Designing a nanobody against a SnoaL-like protein

How does a binder grip a surface that mixes negative charge with nonpolar rings? This site on the SnoaL-like protein from Allonocardiopsis opalescens is built largely of loops and helix, with glutamates lying among prolines and aromatic residues. Covering the rings is generally favorable, but taking water away from a carboxylate is costly unless a polar partner replaces it.

Target sequence: MMSEFNEAAVHTAVRGWYAALDRHDDVGAVLPYVVDEGFEMHMPEGVFYGRTGFLEWYERVVNTFFDEEHTVERVDVSFLGEETAKVAVRVNWQARVWEPPEPVSSWLGFDARQTWTVVWQDDSVRVRRYVIEGLEAMPGSAPL

Starting nanobody: EVQLVESGGGLVQAGGSLRLSCVASGINLNLYIMAWYRQPPGNERDWVATIRIFRTRYADSVKGRFTVSRDNAKNTLYLQMNSLEPEDTATYYCWDVNNDIWGQGTLVTVSS

A model of the two together, with the target as the first chain:
């Protein structure tokens, strides 16, 4: 049975992506979730382009946040062709961060609305464009 | 390899101004939590300021006189120090909080 570009494959990639982020997997295990060329990541702090931008973003994440937990609440897939889909993601993100001069870490809790563009590449779903559309703080969350 | 190099320290009279620089290599410093600390002669390091992507915080003793900023093009963190007082005399360090890397420090001496 061959791998197929379908809704189930997209859902699997979405869950795998966040699970890898929560574990802080080695970057080599995370890179297969993104396209080899043309990657864009649109975050509140700016846009990260290509492999270099992804590596910079990931290094910041793994060195800044700990106890990360993503809870996927909704994934809506809209196919744009045989090998491309737009994916609307609703995900709750929680983490901790520490900054001087604080004696203890701060809790971060956010509800994120995201839009992905994914492509079928090398028999896998890969993210080409990753966009944070909105990020709403939960009550009690420290600021970003 | 991440490295931080401070510069811009020196001797200045009370009431004067000085701008310190912290040049980073091996990282894009504008994406990380960065801090300034100072160590007065014979004392422990004291927190001066912290900068995150969207906010900056200052020790009460420097609020209104010191300003932290970044220059993305030069990969440089700045500490602008105005209205300097003798108690500001210290070696000033920048700290990459995320990677736990310190610079070598730059000495600021404020004379009466």
């Amino acid at each position: 049975m061959m791998s197929e570009f379908n809704e189930a494959a997209v859902h699997t990639a979405v869950r795998g992506w966040y699970a890898a982020l929560d574990r802080h997997d080695d970057v080599g295990a995370v890179l297969p979730y993104v396209v080899d060329e043309g990657f864009e990541m649109h975050m509140p702090e700016g846009v990260f382009y290509g492999r270099t931008g992804f590596l910079e973003w990931y290094e910041r994440v793994v060195n800044t946040f700990f106890d990360e937990e993503h809870t996927v609440e909704r994934v809506d897939v809209s196919f744009l062709g045989e090998e491309t889909a737009k994916v609307a993601v609703r995900v709750n993100w929680q983490a901790r961060v520490w900054e001087p001069p604080e004696p203890v870490s701060s809790w971060l809790g956010f509800d994120a609305r995201q839009t992905w563009t994914v492509v079928w590449q090398d028999d896998s779903v890969r993210v080409r464009r990753y966009v944070i559309e909105g990020l709403e703080a939960m009550p009690g969350s420290a600021p970003l | 390899e991440v490295q931080l190099v401070e510069s811009g320290g020196g001797l200045v009279q009370a009431g004067g101004s000085l701008r310190l620089s912290c040049v980073a290599s091996g990282i894009n410093l504008n994406l990380y939590i960065m801090a300034w600390y100072r160590q007065p002669p014979g004392n422990e390091r004291d927190w001066v300021a912290t900068i995150r992507i969207f906010r900056t915080r200052y020790a009460d003793s420097v609020k209104g006189r010191f300003t932290v900023s970044r220059d993305n093009a030069k990969n440089t963190l700045y500490l602008q120090m105005n209205s300097l007082e003798p108690e500001d005399t210290a070696t000033y360090y920048c700290w990459d909080v995320n990677n736990d890397i310190w610079g070598q420090g730059t000495l600021v001496t404020v004379s009466s």

Every structure and effect on binding described here is a computed prediction rather than a measurement. Numbering runs sequentially along each chain, without an antibody scheme. Each mutant carries replacements in the nanobody and is compared with the template, the best design so far.

1. Arg52, in the binding loop CDR2, forms a salt bridge with target Glu99 and hydrogen bonds to the target backbone at Pro143 and Leu144. Asn98, in CDR3, bonds to the backbone of target Asn63. What follows from changing Arg52 to Ile and Asn98 to Asp? Result: The mutant ranks far worse, with no reliable binding pose. Removing a positive charge and adding a negative one probably suits this acidic site poorly, though the two effects cannot be separated.

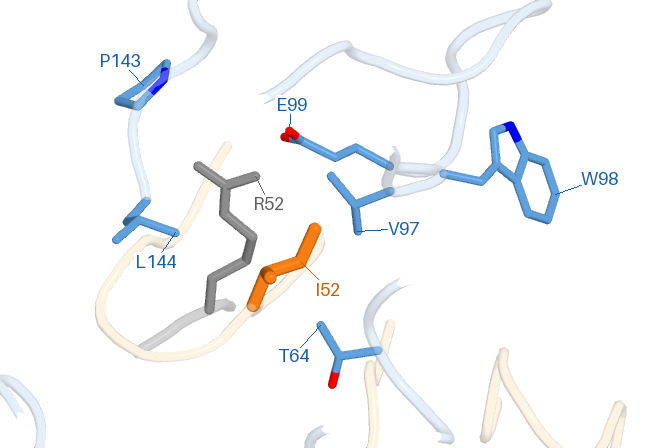
Arg52 to Ile, with the old side chain gray, the new one orange, and target residues including Glu99, Pro143 and Leu144 blue. Dashes in these pictures mark polar contacts in a single prediction; only those that persist from model to model count as bonds in the text.

2. Ile53 in CDR2 rests against target Glu45 and Arg60. How does Ile53 to Lys fare? Result: It ranks far worse, and the nanobody cannot be placed with confidence. Lysine might pair with the glutamate, but a long, charged side chain may fit badly beside the arginine.

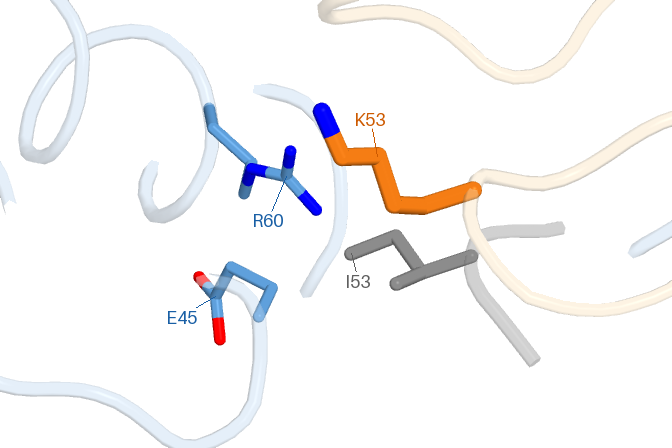
Ile53 to Lys, beside target Glu45 and Arg60.

3. Thr50 in CDR2 touches target Glu99 and Pro100, hydrogen bonding to the proline's backbone, while Asn99 in CDR3 has no steady partner. What about Thr50 to Trp with Asn99 to Arg? Result: The pair ranks far worse and yields no convincing complex. A bulky indole could crowd the target loop, although the arginine may share the blame.

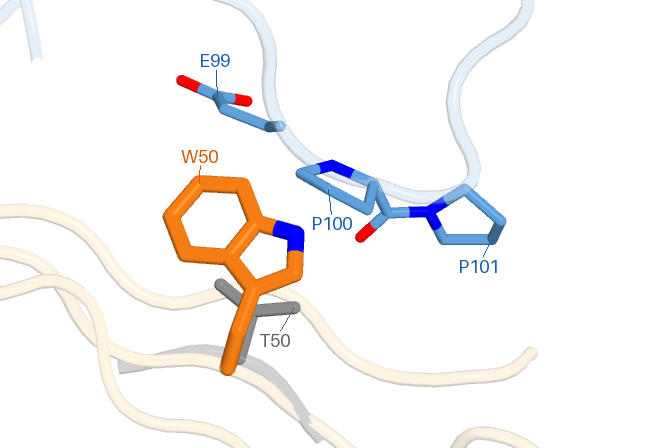
Thr50 to Trp, with target Glu99, Pro100 and Pro101.

4. Ile33 in CDR1 only grazes target Thr64, Val97, Trp98 and Glu99. What does Ile33 to Ala do? Result: This mutant ranks far worse, with its pose uncertain. Such light contacts do not explain the loss; perhaps isoleucine supports the neighboring binding loops.

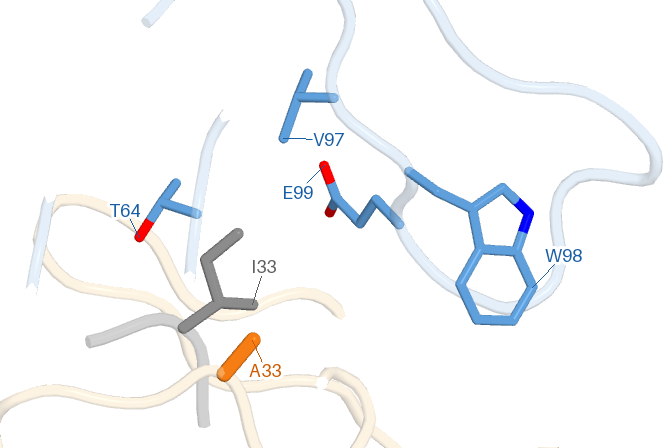
Ile33 to Ala, near target Thr64, Val97, Trp98 and Glu99.

5. Binder Asn99 makes no lasting contact with the target. What comes of Asn99 to His? Result: The mutant ranks better and becomes the template. His99 hydrogen bonds to target Glu59, while binder Tyr32 stops packing against that glutamate. The longer reach of histidine plausibly allows the new bond.

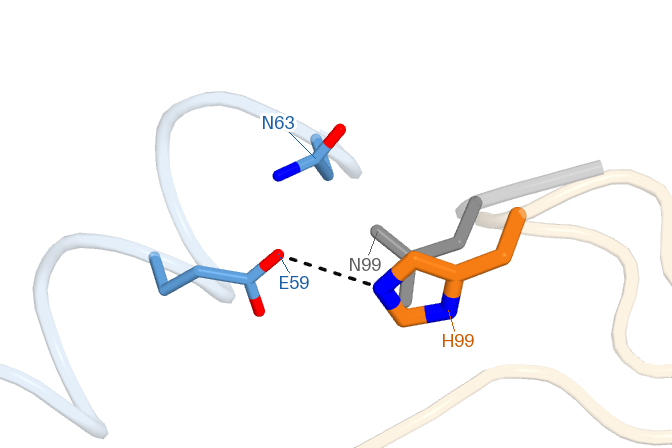
Asn99 to His, with target Glu59 and Asn63.

6. His99 now bonds to target Glu59, whereas Leu29 in CDR1 and Asp100 in CDR3 lack steady partners. What if we combine Leu29 to Val, His99 to Asn and Asp100 to Asn? Result: The combination ranks worse. None of the new residues holds the target, and binder Arg52 loses its bond to target Leu144. The decline fits a benefit from histidine, though the other replacements may contribute.

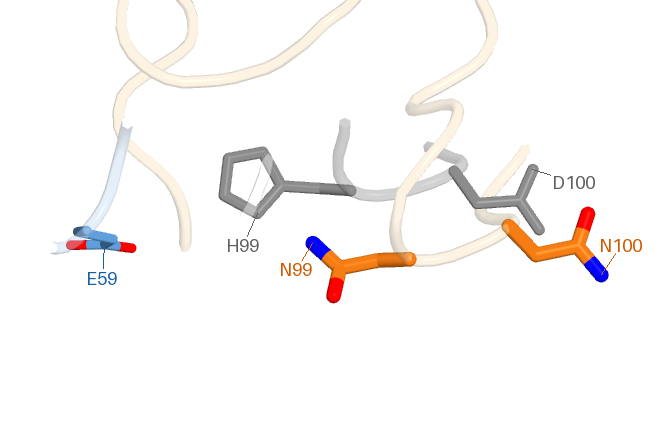
His99 to Asn and Asp100 to Asn, with target Glu59.

7. Phe54 in CDR2 lies against target Pro44, Glu45 and Leu144, and binder Asn98 hydrogen bonds to target Thr64 and the Asn63 backbone. How do Phe54 to Tyr and Asn98 to Tyr perform? Result: Together they rank worse. Tyr54 keeps the packing and adds a hydrogen bond to target Glu45, but Tyr98 merely leans on target Asn63, and binder His99 releases target Glu59. The bonds lost along the helix may outweigh the gain.

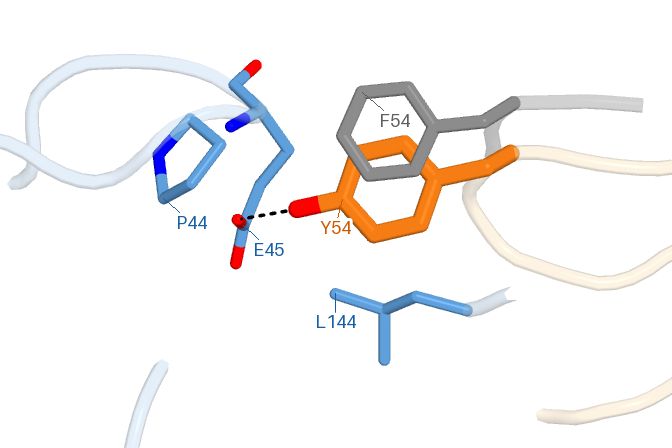
Phe54 to Tyr, with target Pro44, Glu45 and Leu144.

8. Within CDR2, Thr50 bonds to the backbone of target Pro100, Ile53 touches target Glu45, and Arg55 pairs with target Glu99 while resting on Pro143. What happens with Thr50 to Met, Ile53 to His and Arg55 to Trp? Result: The mutant ranks far worse, and no dependable pose emerges. Added bulk and lost polar bonds are both plausible causes.

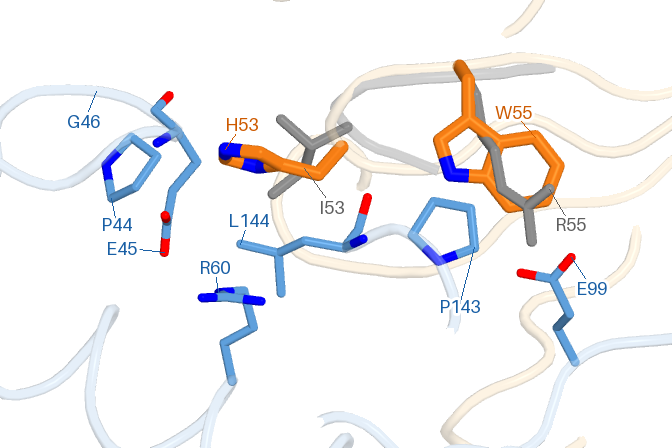
Arg55 to Trp and Ile53 to His, overlaid on the template's pose near target Glu45, Arg60, Glu99 and Pro143.

9. Tyr32 in CDR1 hydrogen bonds to target Glu59 and lies against Arg60, while binder Arg55 has its salt bridge to target Glu99. Where do Tyr32 to Asn and Arg55 to Val lead? Result: This pair ranks far better and is carried forward. Asn32 just brushes target Arg60, and Val55 keeps the contact with target Pro143 but has no salt bridge. These thinner contacts do not explain the gain; removing the tyrosine ring may let CDR1 settle more comfortably.

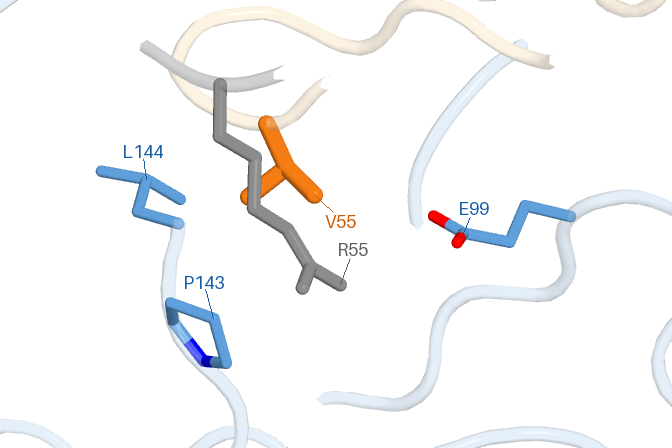
Arg55 to Val, with target Glu99, Pro143 and Leu144.

10. Binder Thr50 still bonds to the backbone of target Pro100, and binder Arg52 to target Glu99 and the Pro143 backbone. What is the effect of Thr50 to Leu with Arg52 to Phe? Result: The design ranks far worse and lacks a trustworthy pose. Neither new side chain can supply those polar bonds, which likely leaves the target's groups without partners.

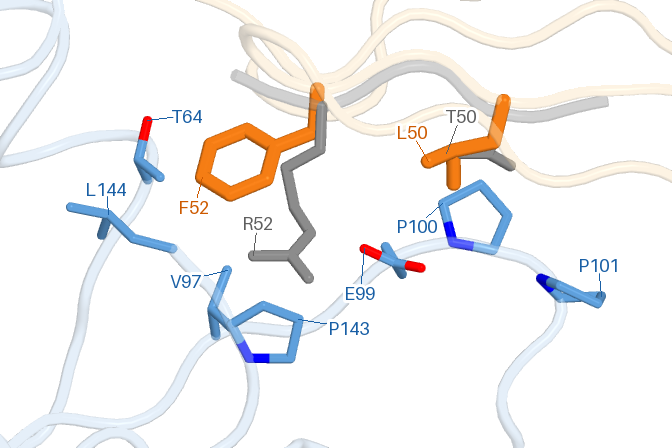
Arg52 to Phe and Thr50 to Leu, overlaid on the template's pose near target Glu99, Pro100 and Pro143.

11. In the template, Asn32 skims target Arg60, Ile53 now touches target Leu144, and Val55 meets target Pro143. What do Asn32 to Val, Ile53 to Val and Val55 to Arg bring? Result: The mutant ranks better and takes over as template. Val32 lightly touches target Asn63, Val53 nestles against target Glu45, Arg60 and Thr64, and Arg55 regains the bridge to target Glu99. The backbone of binder Leu31 also bonds to target Asn63. Any of these could help, and the return of arginine hints that its removal was not what helped mutant 9.

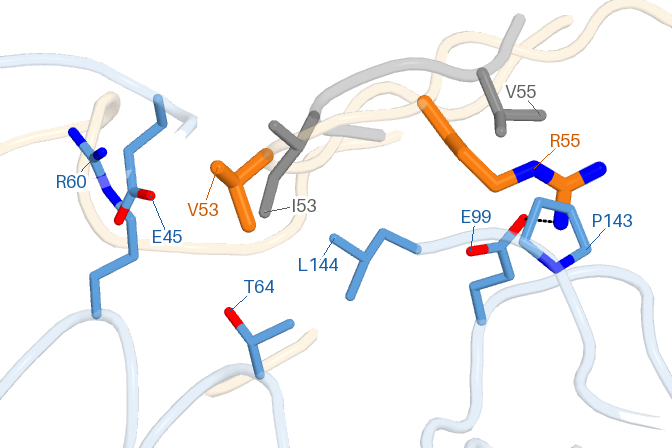
Ile53 to Val and Val55 to Arg, with target Glu45, Arg60, Thr64, Glu99 and Pro143.

12. Binder Val32 grazes target Asn63, binder Val53 meets target Glu45, Arg60 and Thr64, and binder His99 now has no steady partner. How about Val32 to Tyr, Val53 to Leu and His99 to Asn? Result: These replacements rank far worse. Tyr32 bonds to target Glu59 and Asn99 stays unpartnered, while Leu53 misses target Thr64 and binder Leu31 loses its backbone bond. Larger side chains may displace the loops from the helix, but losing histidine could matter too.

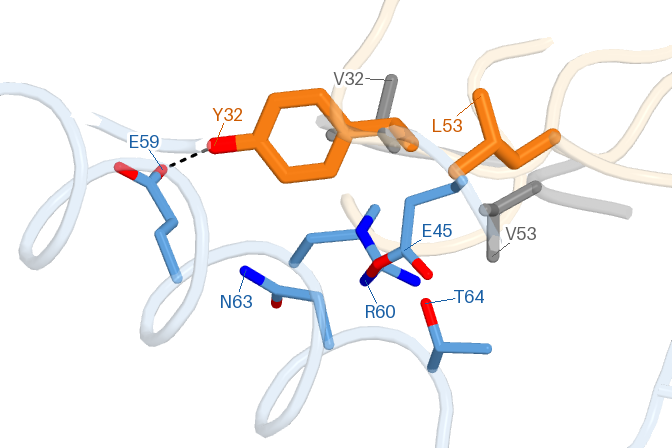
Val53 to Leu and Val32 to Tyr, with target Glu45, Glu59, Arg60, Asn63 and Thr64.

13. Leu31 in CDR1 lies along target Glu56, Glu59 and Arg60. In CDR2, Phe54 covers target Pro44, Glu45, Phe65 and Leu144, and Arg57 forms salt bridges with target Glu99 and Glu102. What follows Leu31 to Arg, Phe54 to Arg and Arg57 to Met? Result: The mutant ranks far worse, with no credible placement. New arginines apparently cannot make up for the packing and salt bridges removed, even at an acidic site.

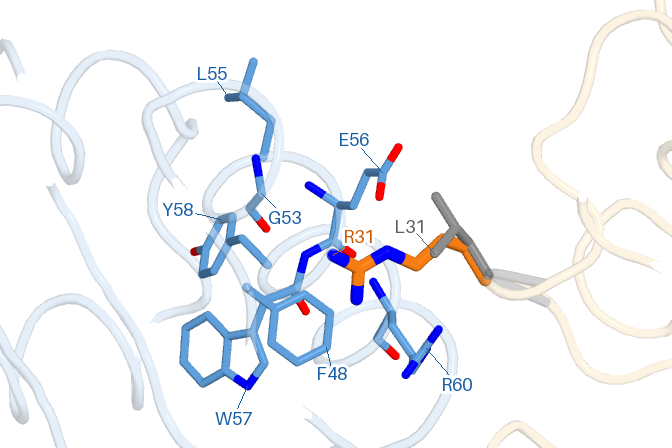
Leu31 to Arg, overlaid on the template's pose near target Phe48, Glu56 and Arg60.

14. Binder Arg52 touches target Val97, pairs with Glu99 and bonds to the Leu144 backbone, beside the patch covered by binder Phe54. How do Arg52 to Leu and Phe54 to Leu compare? Result: They rank far worse. Leu52 touches target Glu99 without balancing its charge, and Leu54 no longer reaches target Phe65. Every mutant lacking Arg52 fares badly, which suggests its polar bonds matter, although it is never replaced alone.

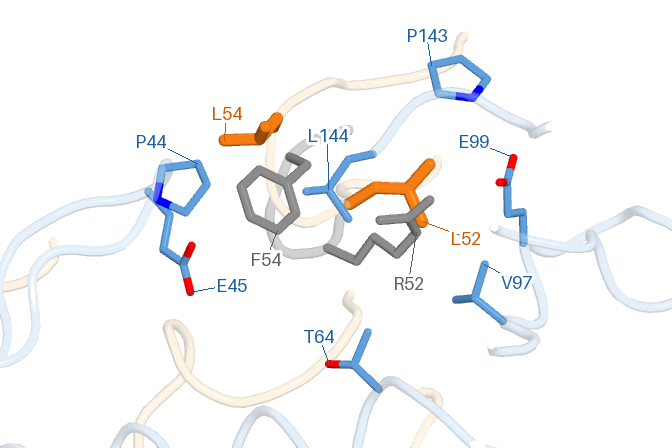
Phe54 to Leu and Arg52 to Leu, with target Pro44, Glu45, Glu99 and Leu144.

15. Binder Arg57 bridges target Glu99 and Glu102. What does Arg57 to Tyr do by itself? Result: It ranks far worse, leaving the pose in doubt. Tyrosine can donate a hydrogen bond but has no positive charge, so the lost salt bridges are the likely cause.

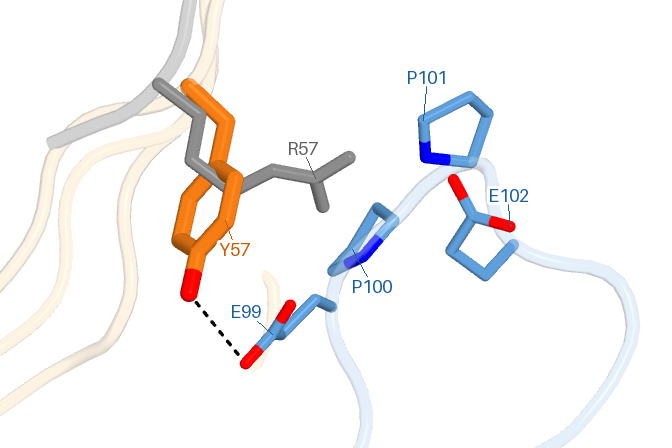
Arg57 to Tyr, with target Glu99, Pro100, Pro101 and Glu102.

The best design is mutant 11, which ranks far better than the start and has a confidently predicted interface. Its net replacements are Tyr32 to Val, Ile53 to Val and Asn99 to His.

Final nanobody: EVQLVESGGGLVQAGGSLRLSCVASGINLNLVIMAWYRQPPGNERDWVATIRVFRTRYADSVKGRFTVSRDNAKNTLYLQMNSLEPEDTATYYCWDVNHDIWGQGTLVTVSS

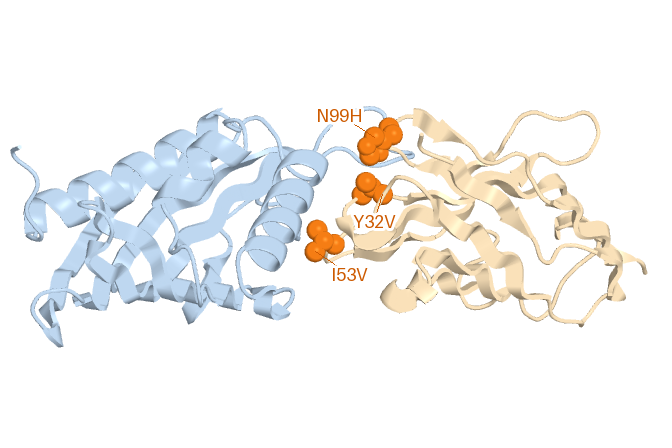
The final complex, with the target pale blue, the binder pale orange, and side chains that differ from the start as orange spheres.

The predictions favor a binder that meets the target loop from Glu99 to Glu102 with well-placed positive charge. Binder Arg57 has the clearest support, followed by Arg52, while position 55 accepts arginine or valine. Nearby, the small, polar Thr50 bonds to the backbone of target Pro100, and binder Tyr37, Trp47, Trp95 and Val97 surround that proline.

Elsewhere on the binder, they favor nonpolar packing from Leu31, a compact Val53 and an aromatic Phe54, together with Ile33, a hydrogen-bonding Asn98, histidine at 99 and something smaller than tyrosine at 32. Many of these preferences are inferred from combined replacements. The predictions argue against lysine at 53, alanine at 33, bulky side chains at 50, and uncharged replacements for the arginines at 52 and 57.